Mutating an antibody Fv against a putative pre-16S rRNA nuclease

Target, a putative pre-16S rRNA nuclease: MRIMGLDVGTKTIGVALSDPLGWTAQGLTTIRRRNLAADLAALKELVRRYGVEELVVGLPRNMNGSLGPQAEAVRAFARHLQAEVGLPVHFFDERLTTVAAGRVLLEADLSRRRRRQVIDQVAATYILQGYLDRLGQNGV

Starting Fv: VH: QVQLVQSGAEVKKPGSSVKVSCKASGYTFTSSVISWVRQAPGQGLEWIGGINPSSGKTNYNAKFQGRVTITVDKSTTTAYMELSSLRSEDTAVYFCARALFLDGSLTMGVWGQGTTVTVSS VL: DIQMTQSPSSLSASVGDRVTITCKASQSSPYPVAWYQQKPGKAPKFLIYANSKRASGVPDRFSGSGSGTDFTLTISSLQPEDFATYFCQQSSDNQITFGQGTKLEIK

In silico complex, binder last:
């Protein structure tokens, strides 16, 4: 089973994939946003290419738990995405991510240009790995 | 630097169980899946199952479902594979491996030295 | 379940030869293939991931290619230390599957 994690920003979408057995997440790519139709088409192609069966979208809540304008925009995007790909779309609260994935960036030793792409993918990886870890704990 | 060191050879009777250990060092134990693979004499590689030490989630080859249990002890950075109701066809070398997820590929990057298990009357 | 069938099951070749080993999946899938080398009495050694990418320290005479159902491992100029058995592997549908192996003998 393959799950795709998304960090939907204003200018970019970070994309991560789970391994086929649902154990671990890793960054896949970063989509530079153009318009809704182009963004959805790019994601639909990734869904097809990697055999994705489920999506998880990070939800950037305020620390007090309320939804700001960014979170509402992400929810609106996710509804379009679900309609386009016909797959389950779940939200994951970004406040639940950990510092552990930040160490991956420090150890990567990448150029400044590649570091920006890695940062976007790391956020998506945090979201997806957190989701996978929650499923494992709940499955006990 | 990354090492997986397995327990010693075992000789078992049919119908009994075996528990093989795999001590990991040189990396963050909870960061990677531990997978188990066996190889019967003169045969190829057969995946048994694996575990994510962080979540405790296991996946098993359907062939072994019901006879195999894979566990971890995070405090000793050790994984275990227990196979029950042993038969002569379970005679094999049992390997643990650190599975890495790289560019959409789940691969066995580092392997233990192997543990020979012989099942005979 | 996806099954991986390797061919040939064994072959002999001379030092300097170009050798190609194939691995065929029973059905097309988006899941990439890895390759391993195993010498007698030893654990397998990781060679190739994601169809075509070499693991760290693997000589550039080893290359992988393929997609869909057909995957290959090529050794461009065979060396004496390449005598081994080679396995392909795919991870899909909550399973990890190995090919049956190809034994490479050096003449």

The site centers on the target loop from Asp19 to Thr24, where Pro20, Leu21 and Trp23 offer a hydrophobic surface. Target Arg2, Gln26 and Tyr50 lie nearby. Binder residues are marked heavy or light, and numbering runs sequentially along each chain.

All structures here are computed, and every effect on binding is a model's judgment of the interface rather than a measurement. Each variant is made from the incumbent, the best design so far, and compared with it.

1. Q: Heavy Thr58 in CDR-H2 grazes target Trp23. Heavy Phe101 in CDR-H3 rests against target Leu17, Ser18, Asp19 and Gln26, its backbone hydrogen-bonding to Gln26. What does heavy Thr58Val + heavy Phe101Leu do?

A: Predicted binding is stronger, and this becomes the incumbent. Heavy Leu101 gives up target Leu17 and the backbone bond, but hydrogen bonds appear from heavy Asp103 to target Tyr50 and from light Asp93 to the target Met1 backbone. The smaller leucine may let neighboring loops settle, though neither mutation is tested alone.

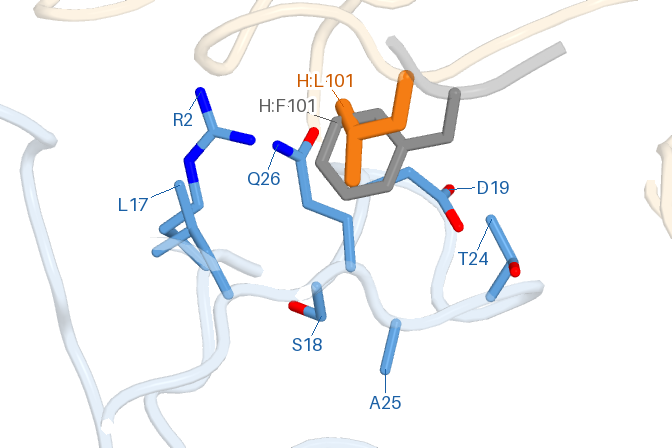
Heavy Phe101Leu, old side chain gray and new orange, with target residues including Ser18, Asp19 and Gln26 in blue. The close-ups each come from a single predicted structure, whose polar contacts are dashed; a bond that most other predictions lack is treated as absent in the text.

2. Q: Heavy Ile51 only brushes target Trp23, as heavy Leu102 does target Gln26. How does heavy Ile51Val + heavy Leu102Thr fare?

A: Predicted binding is about the same, so the incumbent stays. Both replacements remain marginal contacts, suggesting that these side chains contribute little.

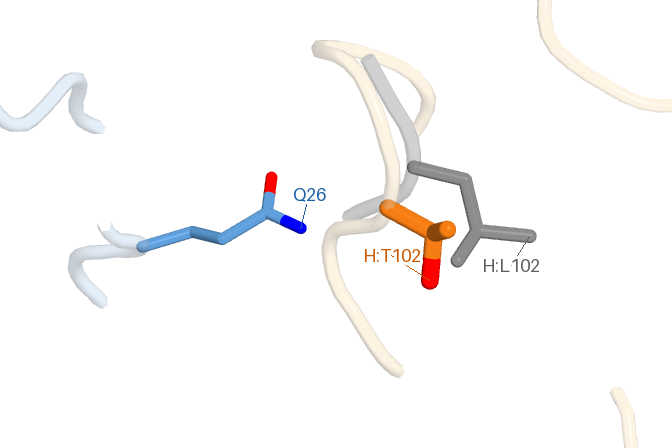
Heavy Leu102Thr beside target Gln26.

3. Q: The heavy Gly104 backbone hydrogen-bonds to target Arg2, and light Pro30 in CDR-L1 lies against target Gly51. What follows from heavy Gly104Leu + light Pro30Gly?

A: The calculation disfavors the pair. Heavy Leu104 reaches target Leu17 and Tyr50, and its backbone bonds to Gln26 instead of Arg2. Light Gly30 merely skims target Tyr50, to which heavy Asp103 loses its bond. Added bulk may displace CDR-H3, or removing proline may loosen CDR-L1.

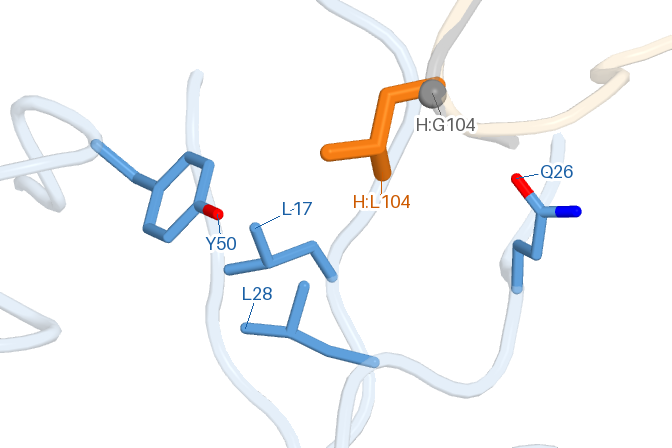
Heavy Gly104Leu with target Leu17, Gln26 and Tyr50, the old binder overlaid on the new pose.

4. Q: Heavy Val33 in CDR-H1 sits against target Trp23. What is the effect of heavy Val33Pro?

A: The calculation sees little difference, and valine stays. Proline touches target Trp23 and Thr24, and heavy Leu106 gains target Pro20 and Leu21. However, heavy Lys57 and Asn59 lose hydrogen bonds to the same loop, so gains and losses may cancel.

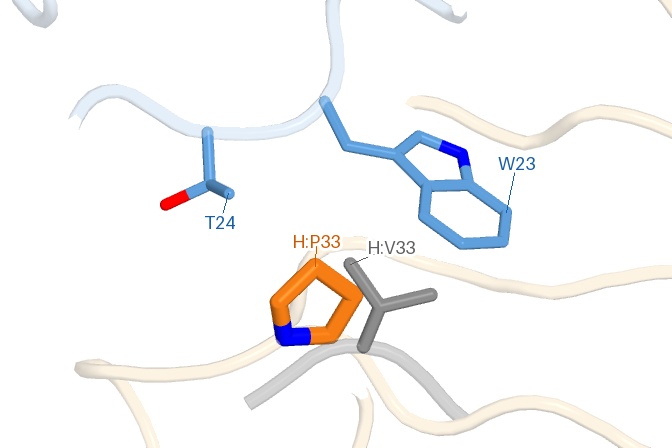
Heavy Val33Pro beside target Trp23 and Thr24.

5. Q: Heavy Asn52 in CDR-H2 contacts target Trp23 and hydrogen-bonds to its backbone. What does heavy Asn52Tyr do?

A: Predicted binding is essentially unchanged, and the incumbent stands. Tyrosine spans target Trp23, Thr24 and Gln129, perhaps just offsetting the lost hydrogen bond and a lost contact between heavy Trp47 and target Trp23.

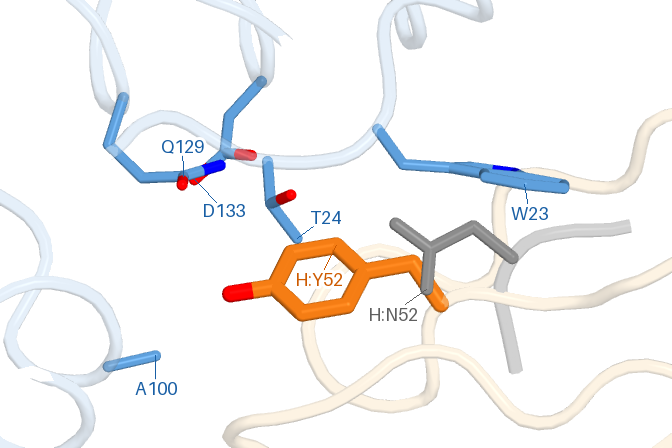
Heavy Asn52Tyr with target Trp23, Thr24 and Gln129.

6. Q: Starting again from that asparagine, bonded to the target Trp23 backbone, how does heavy Asn52Met fare?

A: It is predicted to strengthen binding and is carried forward. Methionine lies against target Trp23 without the hydrogen bond. Nearby, heavy Ser54 now bonds to target Asp133, heavy Ser55 touches that same helix residue, and heavy Val33 reaches target Thr24. A flexible nonpolar chain may suit the tryptophan while letting CDR-H2 approach the helix more easily than a ring would.

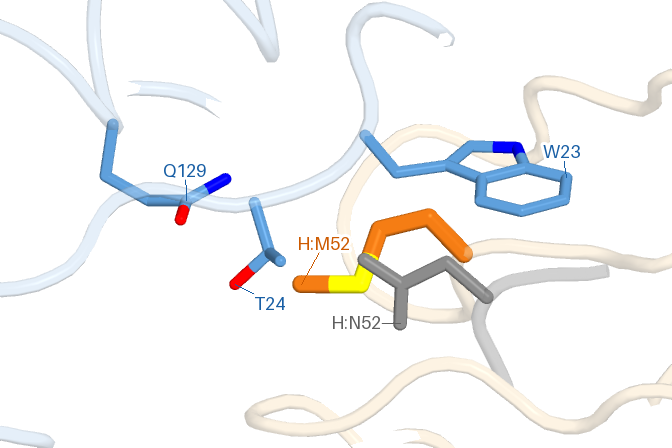
Heavy Asn52Met with target Trp23, Thr24 and Gln129.

7. Q: Heavy Ser55 touches target Asp133 and Gly136. Heavy Asp103 hydrogen-bonds to target Tyr50 and, through its backbone, to target Gln26. What comes of heavy Ser55Lys + heavy Asp103Trp?

A: Predicted binding is far weaker, and both are discarded. Heavy Trp103 makes neither bond and hardly meets the target. Heavy Lys55 still touches target Asp133, but heavy Ser54 loses its bond there. Larger residues seem to disrupt two polar patches, although their shares of the damage cannot be separated.

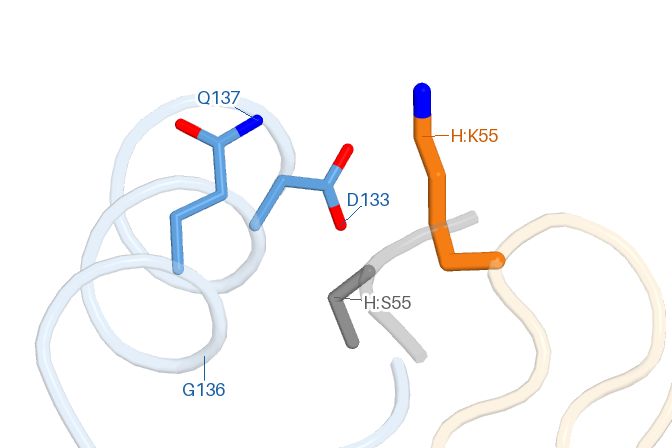
Heavy Ser55Lys with target Asp133, Gly136 and Gln137.

8. Q: Heavy Ser31 grazes target Thr24, while light Ser91 in CDR-L3 meets target Pro20. What about heavy Ser31Thr + light Ser91Val?

A: This is a comparable predicted binder and is not adopted. Heavy Thr31 stays peripheral. Light Val91 adds target Leu21, but heavy Trp47 loses it, so the variant may simply trade one hydrophobic contact for another.

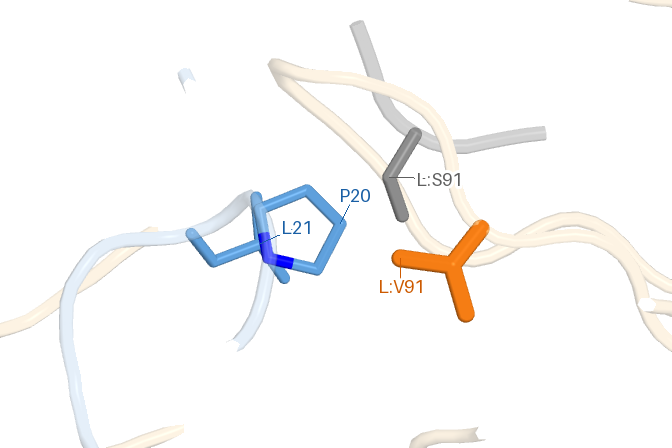
Light Ser91Val beside target Pro20 and Leu21.

9. Q: Heavy Val33 contacts target Trp23 and Thr24, and light Tyr31 rests on target Pro20. What does heavy Val33Asp + light Tyr31Phe do?

A: The pair is predicted to weaken binding greatly and is dropped. The complex cannot be placed reliably, so no contacts explain the result. Burying a carboxylate against target Trp23 is a plausible cost, but a role for the light mutation cannot be excluded.

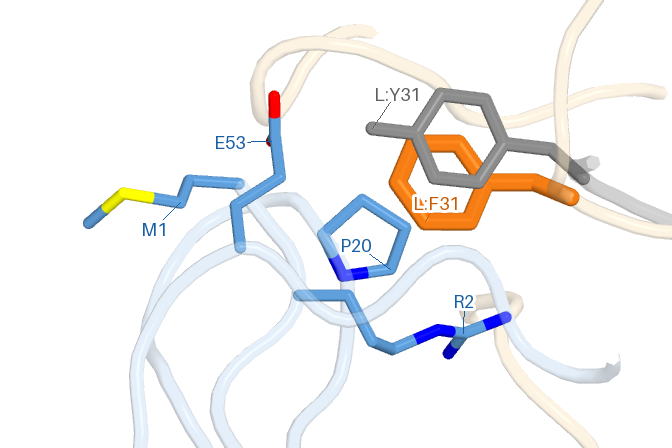
Light Tyr31Phe with target Arg2 and Pro20, the variant overlaid on the earlier design's pose.

10. Q: Heavy Gly56 has no consistent target contact. Light Asp93 hydrogen-bonds to the target Met1 backbone but sits near the like charge of target Glu53. How does heavy Gly56Arg + light Asp93Leu fare?

A: It is a poorer predicted binder, and the incumbent remains. Light Leu93 touches target Met1 without bonding, and heavy Arg56 finds no steady partner. The hydrogen bond may outweigh the relief from repulsion, or CDR-H2 may need glycine's flexibility.

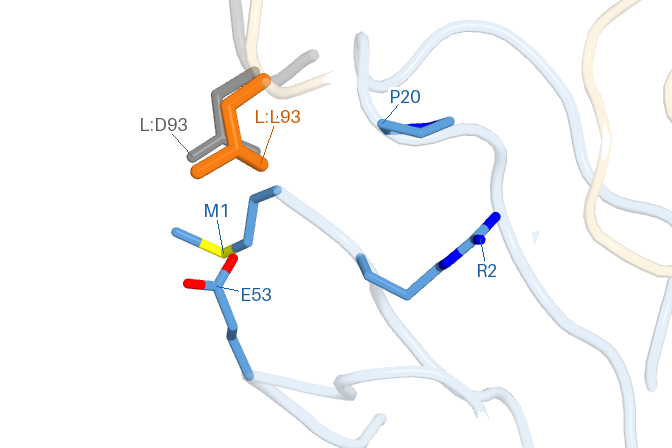
Light Asp93Leu with target Met1 and Glu53.

11. Q: Heavy Val33 lies against target Trp23 and Thr24, and light Ile96 in CDR-L3 against target Leu21. What results from heavy Val33Pro + light Ile96Met?

A: The calculation favors the pair, which becomes the incumbent. Both positions keep their partners, while heavy Asn59 shifts its hydrogen bond from the target Leu21 backbone to target Trp23. Proline alone is neutral in variant 4, which hints that light Met96 fits better. That test lacks heavy Met52, however, so the credit stays unresolved.

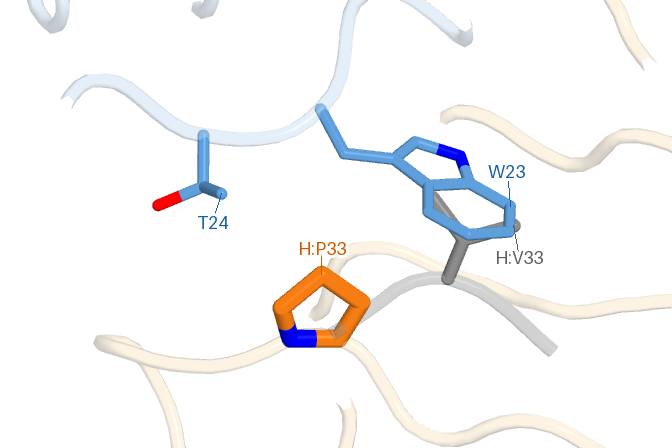
Heavy Val33Pro with target Trp23 and Thr24.

12. Q: Heavy Ser55 meets target Asp133 and Gly136, and light Pro30 meets target Tyr50 and Gly51. What does heavy Ser55Tyr + light Pro30His do?

A: Predicted binding is weaker, so neither is kept. Light His30 retains both contacts and bonds to the target Arg48 backbone. Heavy Tyr55 keeps only target Asp133, and heavy Ser54 loses its bonds to target Asp133 and Gln137. As in variant 7, bulk here may push CDR-H2 off the helix.

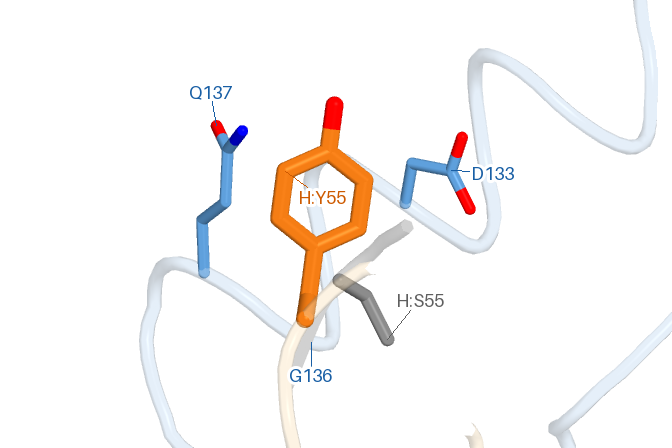
Heavy Ser55Tyr with target Asp133, Gly136 and Gln137.

13. Q: Heavy Met52 rests on target Trp23, while light Tyr49 in the framework has no regular target partner. What about heavy Met52Phe + light Tyr49Phe?

A: This variant is disfavored by the calculation and set aside. Heavy Phe52 adds target Thr24, and light Phe49 stays uninvolved. Heavy Ser54 loses both helix bonds, and heavy Ser55 leaves target Asp133. A rigid ring probably accommodates the helix less well than methionine, consistent with variant 5.

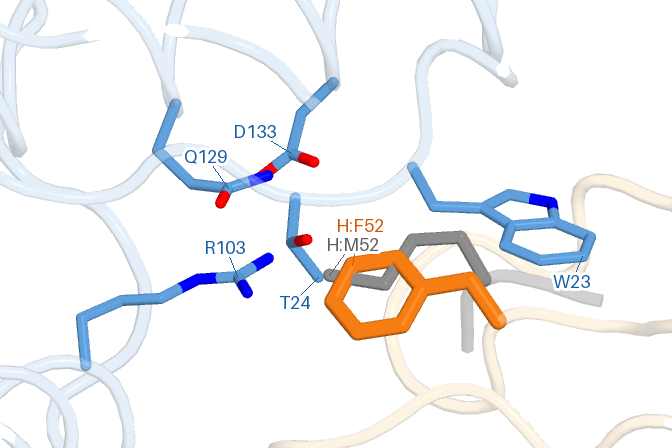
Heavy Met52Phe with target Trp23, Thr24 and Asp133.

14. Q: Heavy Leu101 nestles among target Ser18, Asp19, Thr24, Ala25 and Gln26. Light Lys53 in CDR-L2 makes no lasting contact. How does heavy Leu101Tyr + light Lys53Tyr fare?

A: The mutations are predicted to weaken binding and are not retained. Heavy Tyr101 bonds to the target Ser18 backbone and to Gln26 but loses Thr24, while light Tyr53 remains unengaged. The bond from heavy Asp103 to target Tyr50 disappears. It is also absent with the original heavy Phe101, so a ring here may shift CDR-H3.

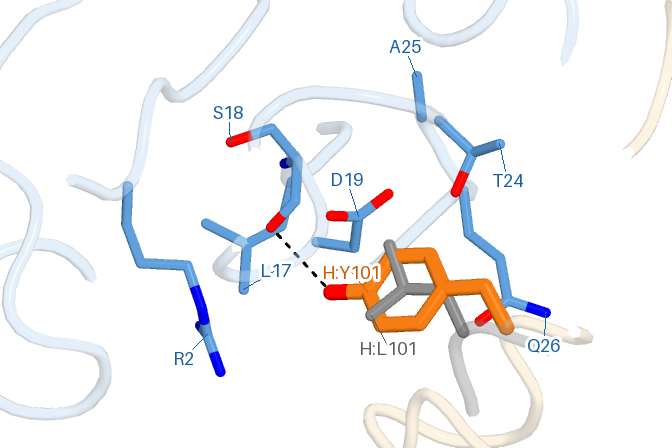
Heavy Leu101Tyr with target Ser18, Asp19, Thr24 and Gln26.

The best design is variant 11, carrying heavy Val33Pro + heavy Asn52Met + heavy Thr58Val + heavy Phe101Leu + light Ile96Met. Its predicted binding is far stronger than the starting Fv's, and its interface is modelled with confidence.

Final Fv: VH: QVQLVQSGAEVKKPGSSVKVSCKASGYTFTSSPISWVRQAPGQGLEWIGGIMPSSGKVNYNAKFQGRVTITVDKSTTTAYMELSSLRSEDTAVYFCARALLLDGSLTMGVWGQGTTVTVSS VL: DIQMTQSPSSLSASVGDRVTITCKASQSSPYPVAWYQQKPGKAPKFLIYANSKRASGVPDRFSGSGSGTDFTLTISSLQPEDFATYFCQQSSDNQMTFGQGTKLEIK

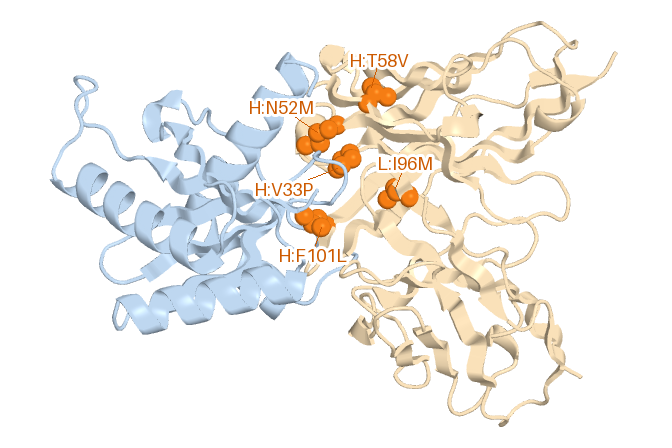
The final complex, target pale blue and binder pale orange, with side chains that differ from the start as orange spheres.

The predictions favor a largely nonpolar cradle for the target loop. Heavy Pro33 and Met52 meet target Trp23, supported by heavy Lys57, Asn59 and Leu106. Heavy Trp47 and light Met96 cover target Leu21, light Tyr31 covers target Pro20, and aliphatic heavy Leu101 fits the loop's base. Only heavy Met52 shows a predicted gain in isolation.

Around this core, they favor small or polar residues that preserve hydrogen bonds: heavy Ser54 to target Asp133, heavy Asp103 to target Tyr50, heavy Gly104 to target Arg2 and Gln26, and light Asp93 to target Met1. Judging from paired mutations, they disfavor negative charge at heavy 33, rings at heavy 52 and 101, bulk at heavy 55, 103 and 104, and leucine at light 93. Extra contacts at one position tend not to improve predicted binding when they cost these surrounding bonds.